The target is an EthD domain-containing protein from Actinomycetes. Its site is a mostly helical surface with a small contribution from the strands, and the binder is an antibody Fv. All structures and outcomes here are computed, and none has been tested by experiment.

Target sequence: MIKYIALYKRPADAEDFDEKYFGSHLPLIDRTPGLLRQEVAHVTRTYVPGFLGDAEPYLIAELYFESEAAMKAAFKSPEWQAGGANLTEIGGMDLVAMFAAEIKEEL

Starting design: VH: QITLKESGPTLVKPTQTLTLTCTFSGFSLDEEFVYVSWIRQPPGKALEWLASIDWDDDKYNNPSLKSRLTVTKDTSKNQVVLTMTNMDPVDTATYYCARVDFLENFFLTFTVWGQGTLVTVSS VL: DIQMTQSPSSLSTSVGDRVTITCRASQGILIFLAWYQQKPGKAPKLLIYAARKLQSGVASRFSGSGSGTDFTFTISSLQPEDVATYFCQQYYNYLWTFGQGTKLEIK

Numbering runs sequentially along each chain, not by an antibody scheme. Binder residues are marked heavy or light, and all others belong to the target.

At the start, heavy D54, D56 and D58 form salt bridges with target K76, while heavy F33 and W55 lie against target K72. From CDR-H3, heavy N105 hydrogen-bonds to Y4 and heavy F106 rests on W80, G84 and M93. The light chain meets Q81, A85, T88 and D94. Each candidate is built on the working design, the best one so far, and compared with it.

The first candidate carries light F32Y, at a CDR-L1 residue that lies against Q81 and A85. With this change, the binder is predicted to hold the target about as tightly. The tyrosine keeps both contacts and adds a hydrogen bond to the Q81 backbone, which may only repay the cost of taking its hydroxyl out of water. The change is not kept.

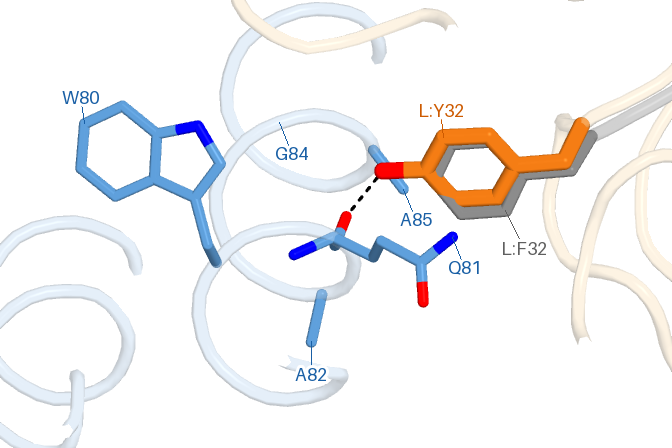
Light F32Y near target W80, Q81, A82, G84 and A85, with the old side chain gray, the new one orange and target residues blue. Throughout, dashed lines are the polar contacts of just the one model drawn; a bond that most other predictions lack is treated as absent in the text.

Heavy E104K reverses the charge of a CDR-H3 residue resting on M93. Once it is introduced, the modelled interaction strengthens, and this becomes the working design. The lysine still meets M93, and heavy F107 now does too. A positive charge may suit the neighbourhood of acidic D94 better, although the lysine shows no salt bridge.

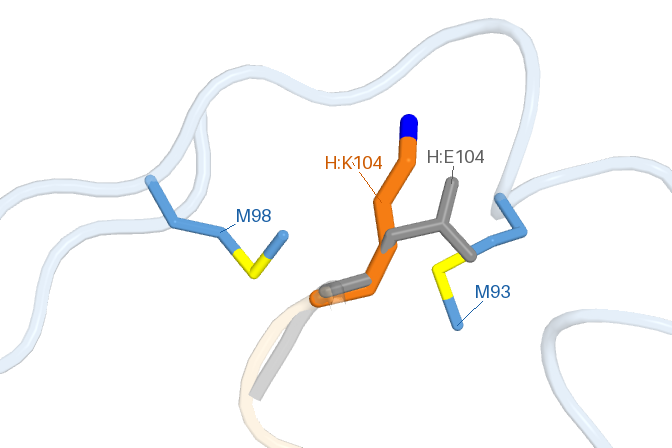
Heavy E104K with target M93 and M98.

Heavy K104N replaces that lysine on M93 with a short, neutral amide. For this variant, predicted affinity falls relative to the working design. Asparagine also touches M93, so the difference probably lies in the lost charge or reach. The lysine stays.

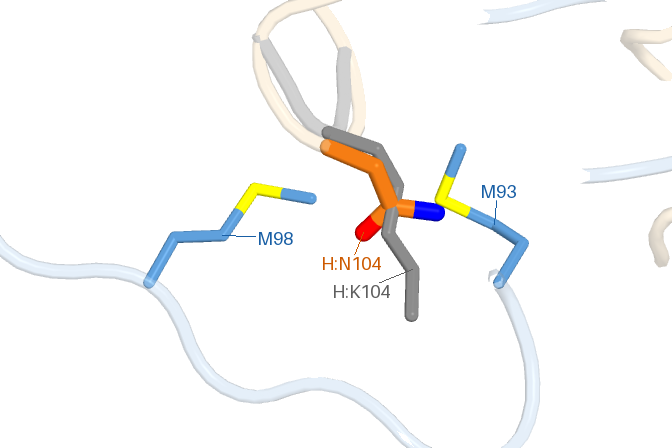
Heavy K104N with target M93 and M98.

Light K53F changes a CDR-L2 lysine that forms a salt bridge with D94. With phenylalanine there, the binder is predicted to bind more tightly, and the change is carried forward. The ring settles against T88 and M93, suggesting that covering this patch is worth more than an ion pair at this position.

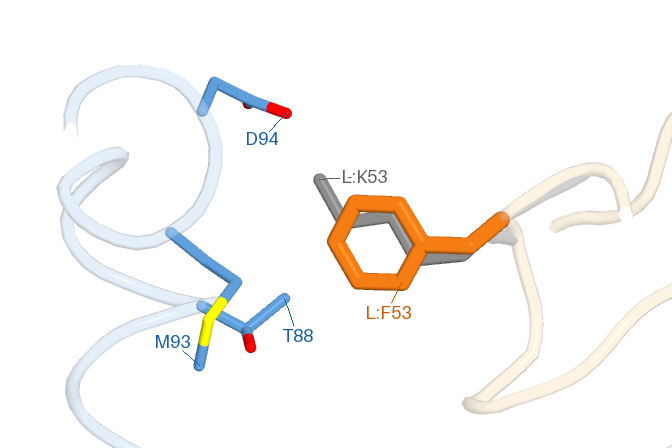
Light K53F with target T88, M93 and D94.

Heavy F33Y/K104Y alters both the CDR-H1 ring on K72 and F75 and the lysine on M93. Once the pair is introduced, the computed interaction weakens, and neither is kept. Heavy Y33 touches E68 and K72 but leaves F75, heavy Y104 reaches M98 as well as M93, and heavy D56 regains a K76 salt bridge that comes and goes between models. Losing either the F75 contact or the positive charge could be responsible.

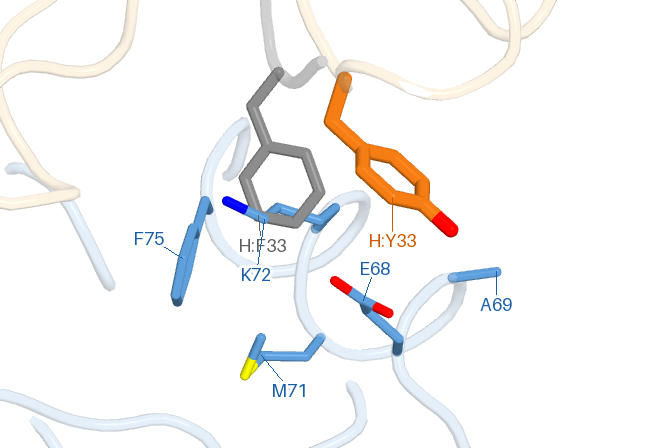
Heavy F33Y with target E68, A69, M71, K72 and F75.

Heavy Y35E puts an acid in place of a CDR-H1 tyrosine that only grazes K76. For this variant, expected affinity falls, and the tyrosine stays. The glutamate is just as marginal to K76, while heavy Y60 gains a hydrogen bond to that lysine and heavy F107 leaves G84. Another acid may be unwelcome near the CDR-H2 aspartates, or the ring may support the surrounding loops.

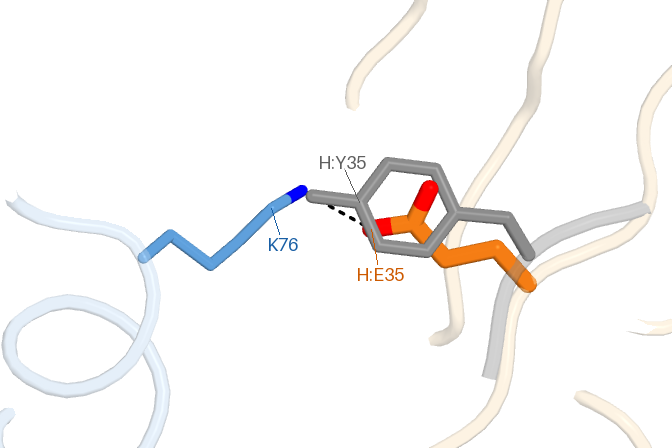
Heavy Y35E with target K76.

Heavy F33R exchanges the ring on K72 and F75 for a long cationic side chain. With it, the binder appears in the model to bind less tightly, so it is dropped. Arginine keeps both partners, heavy D56 bridges to K76 and heavy N105 reaches M98, so the contacts do not explain the loss. Repulsion from K72 is one possibility.

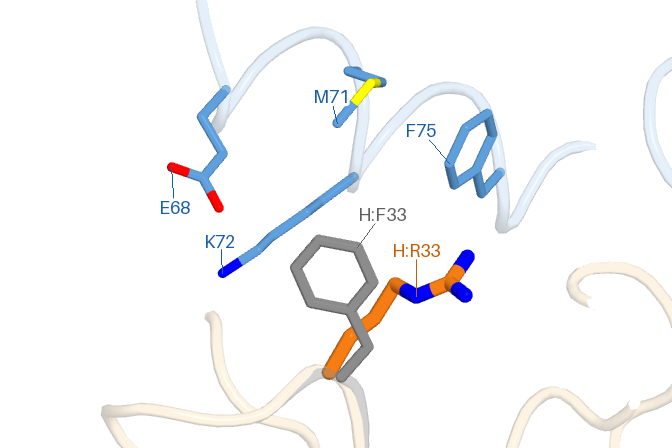
Heavy F33R with target E68, M71, K72 and F75.

The next candidate is heavy K104Y alone, again replacing the lysine on M93. Once it is introduced, the predicted interaction weakens, and the working design stands. Tyrosine spans M93 and M98 and heavy D56 bridges to K76, but heavy F107 comes off G84. Wider contact apparently cannot replace a flexible, positive side chain. This change could account for the earlier heavy F33Y/K104Y result, leaving the effect of heavy F33Y unknown.

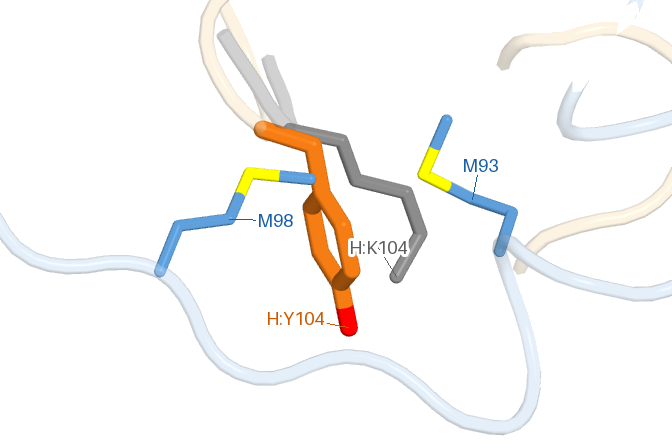
Heavy K104Y with target M93 and M98.

Heavy L108T changes a CDR-H3 leucine that just brushes Q81. For this variant, predicted affinity falls sharply, and it is set aside. Threonine has no lasting contact with the target. Heavy F102 leaves K76 and heavy F107 leaves G84 and M93, although heavy K104 gains M98 and a hydrogen bond to the M93 backbone, and heavy D56 bridges to K76. Such scattered shifts suggest that this position helps shape the loop.

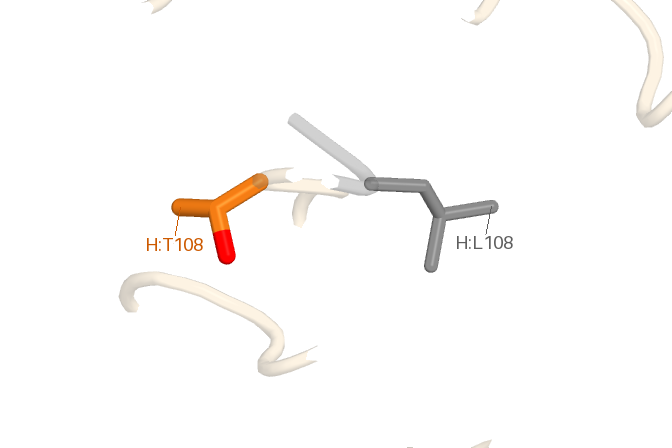
Heavy L108T, with the old binder laid onto the new pose and no target residue near enough to draw.

Heavy F106I/light R52K changes the ring on W80, G84 and M93, along with a CDR-L2 arginine that now forms a salt bridge with D94. With both, the binder is expected to bind less tightly, and neither is kept. Isoleucine retains W80 and G84 but misses M93, and the lysine only skims T88 and D94. Heavy F102 also loses K76, and heavy F107 loses G84. Either change could carry the cost.

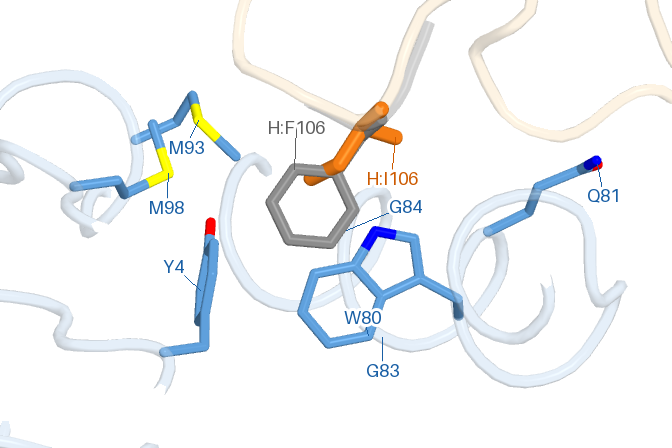
Heavy F106I with target Y4, W80, Q81, G83, G84, M93 and M98.

Heavy K104Y/light I31S replaces the lysine on M93 and a CDR-L1 isoleucine lying across A85 and T88. Once they are introduced, the modelled interaction weakens greatly, and the pair is discarded. Tyrosine again covers M93 and M98, while serine hardly reaches A85 or T88. The loss exceeds that from heavy K104Y alone, which suggests that the isoleucine's nonpolar bulk matters.

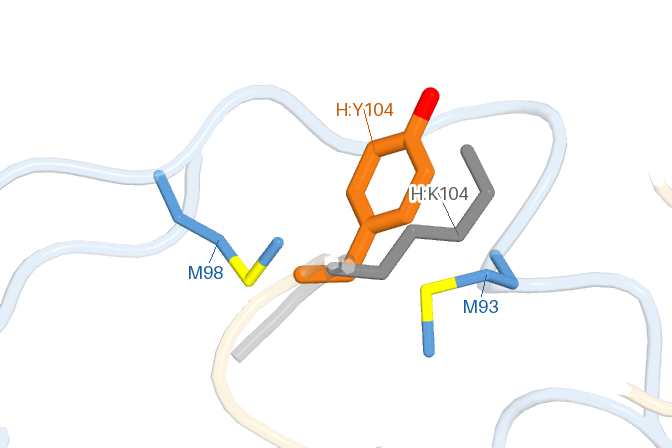
Heavy K104Y with target M93 and M98.

Heavy W55Q removes a CDR-H2 indole that lies along K72 and K76. For this variant, computed affinity falls, so the tryptophan remains. Glutamine makes only glancing contact with K72. Heavy N105 gains M98, but heavy F102 loses K76 and heavy F107 loses G84. A broad ring probably covers the lysines' hydrocarbon stems in a way an amide cannot.

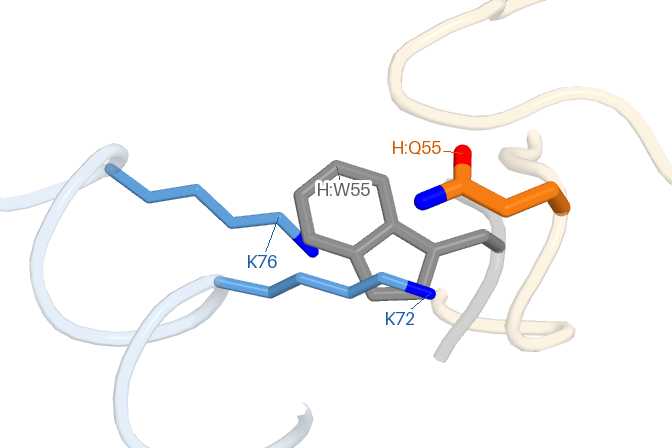
Heavy W55Q with target K72 and K76.

Heavy F102K/N105Y changes a CDR-H3 ring on F75 and K76, plus the asparagine that touches F75, hydrogen-bonds to Y4 and makes a backbone hydrogen bond with W80. With this pair, the binder is predicted to bind far less tightly, and both are dropped. The complex cannot be placed reliably, so the new contacts are unknown. A positive charge near K76 and a bulky ring in the asparagine's place are both plausible causes.

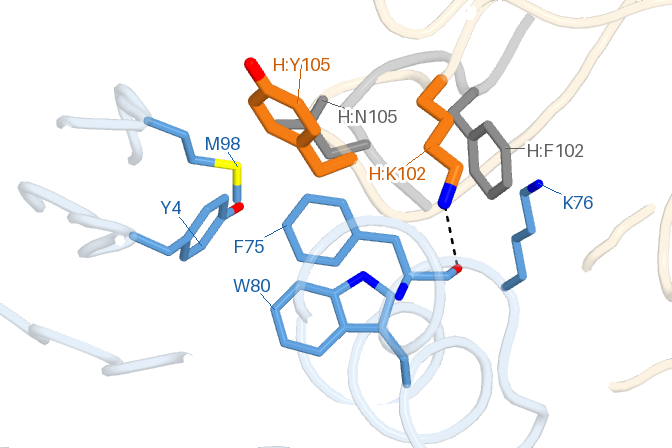
Heavy F102K/N105Y with target Y4, F75, K76, W80 and M98.

Heavy F33W/F106Q enlarges the ring on K72 and F75 and swaps the one on W80, G84 and M93 for an amide. Once they are introduced, the computed interaction weakens greatly, and the working design stands. Tryptophan adds E68 and M71, heavy D56 bridges to K72 and heavy Y60 hydrogen-bonds to K76. However, glutamine finds no stable partner, and heavy N105 loses Y4 and F75. The CDR-H3 losses seem to outweigh the gains, though neither change is isolated.

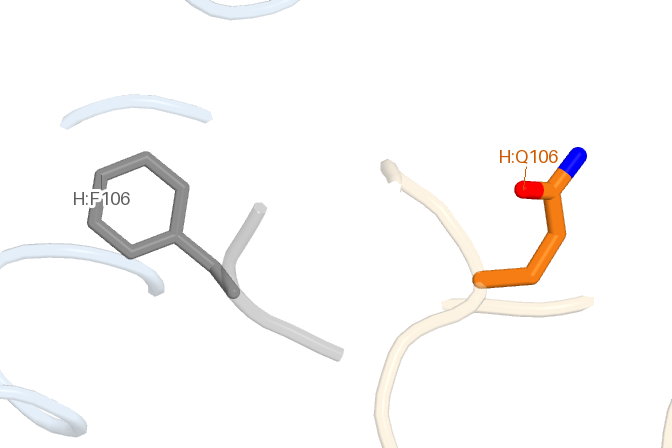
Heavy F106Q, with the old binder laid onto the new pose and no target residue near enough to draw.

Heavy F106M changes only the ring on W80, G84 and M93. For this variant, predicted affinity falls steeply, and phenylalanine stays. Methionine keeps W80 and G84 but not M93, while heavy F102 leaves K76 and heavy N105 leaves F75. Every replacement tried here loses M93, so the site seems to need the ring's size and flat shape as well as its hydrophobicity.

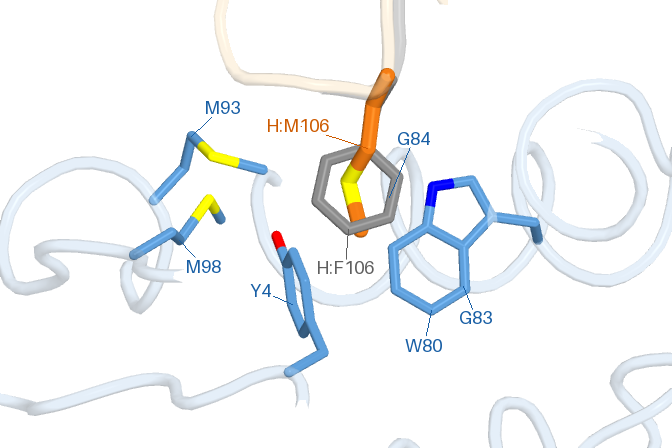
Heavy F106M with target Y4, W80, G83, G84, M93 and M98.

Heavy L108P/light Y92K changes the leucine that brushes Q81 and a CDR-L3 tyrosine with no consistent target contact. With both, the binder is predicted to bind more tightly, and the pair joins the working design. Proline still only brushes Q81 and the lysine finds no regular partner, while heavy F102 leaves F75 and light F32 leaves A85. The contacts do not explain the gain. Proline might favor a useful loop shape that threonine does not, but neither change can be credited alone.

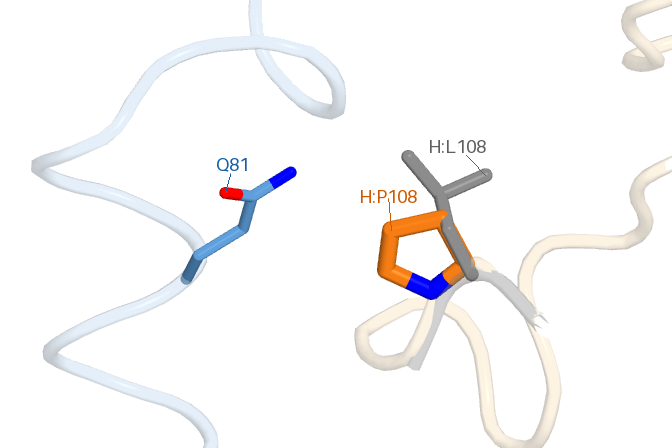
Heavy L108P with target Q81.

Heavy Y60L/K104G changes a CDR-H2 tyrosine at the fringe of K76 and removes the lysine side chain from M93. Once they are introduced, the modelled interaction weakens greatly, and neither is kept. Leucine makes no lasting contact, and glycine scarcely meets M93 or M98. Heavy N105 loses F75 and heavy F107 loses M93, although heavy F106 gains L87, light F32 regains A85 and light Y94 hydrogen-bonds to Q81. Losing the lysine fits the earlier results, and glycine may loosen the loop, but heavy Y60L could contribute.

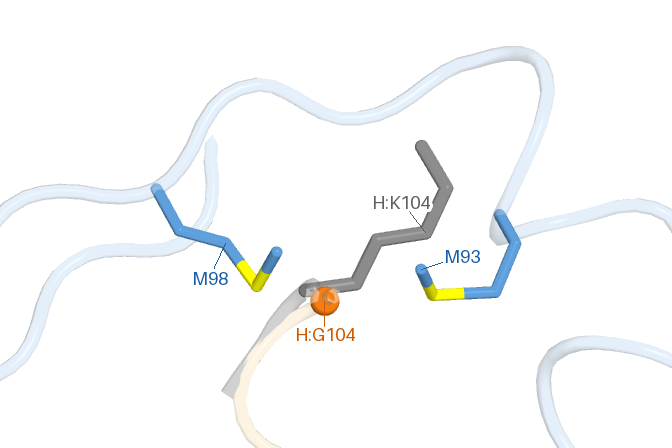
Heavy K104G with target M93 and M98.

The best design overall carries heavy E104K/L108P and light K53F/Y92K. It is predicted to bind far better than the starting design, and its interface is modelled with confidence.

Final design: VH: QITLKESGPTLVKPTQTLTLTCTFSGFSLDEEFVYVSWIRQPPGKALEWLASIDWDDDKYNNPSLKSRLTVTKDTSKNQVVLTMTNMDPVDTATYYCARVDFLKNFFPTFTVWGQGTLVTVSS VL: DIQMTQSPSSLSTSVGDRVTITCRASQGILIFLAWYQQKPGKAPKLLIYAARFLQSGVASRFSGSGSGTDFTFTISSLQPEDVATYFCQQYKNYLWTFGQGTKLEIK

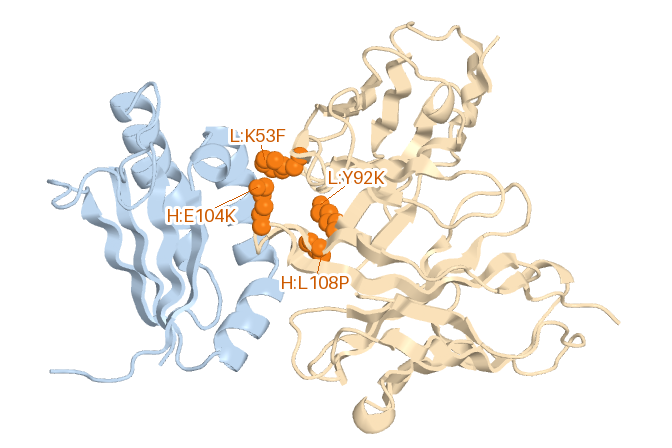
The whole final complex, with the target pale blue, the binder pale orange and the side chains that differ from the start as orange spheres.

Against this target, the predictions favor a CDR-H3 that fits closely around W80, G84 and M93. That means phenylalanine at heavy 106, supported by heavy F107, with heavy N105 hydrogen-bonded to Y4. At heavy 104, lysine is preferred over an acid, a short amide or tyrosine. On the light chain, the models favor nonpolar cover for A85, T88 and M93, supplied by light I31 and light F53, while light R52 pairs with D94. Around K72, F75 and K76, they favor aromatic rings at heavy 33, 35 and 55, with the CDR-H2 aspartates meeting the charge of K76.

The predictions argue against trading those rings for polar or charged side chains, against replacing heavy F106 even with methionine, and probably against shrinking light I31. Positions with little contact also need care: threonine at heavy 108 is strongly disfavored, whereas proline there is favored in combination with light K92. An added hydrogen bond or a wider contact is not enough to improve predicted binding, especially when CDR-H3 gives up contacts in exchange.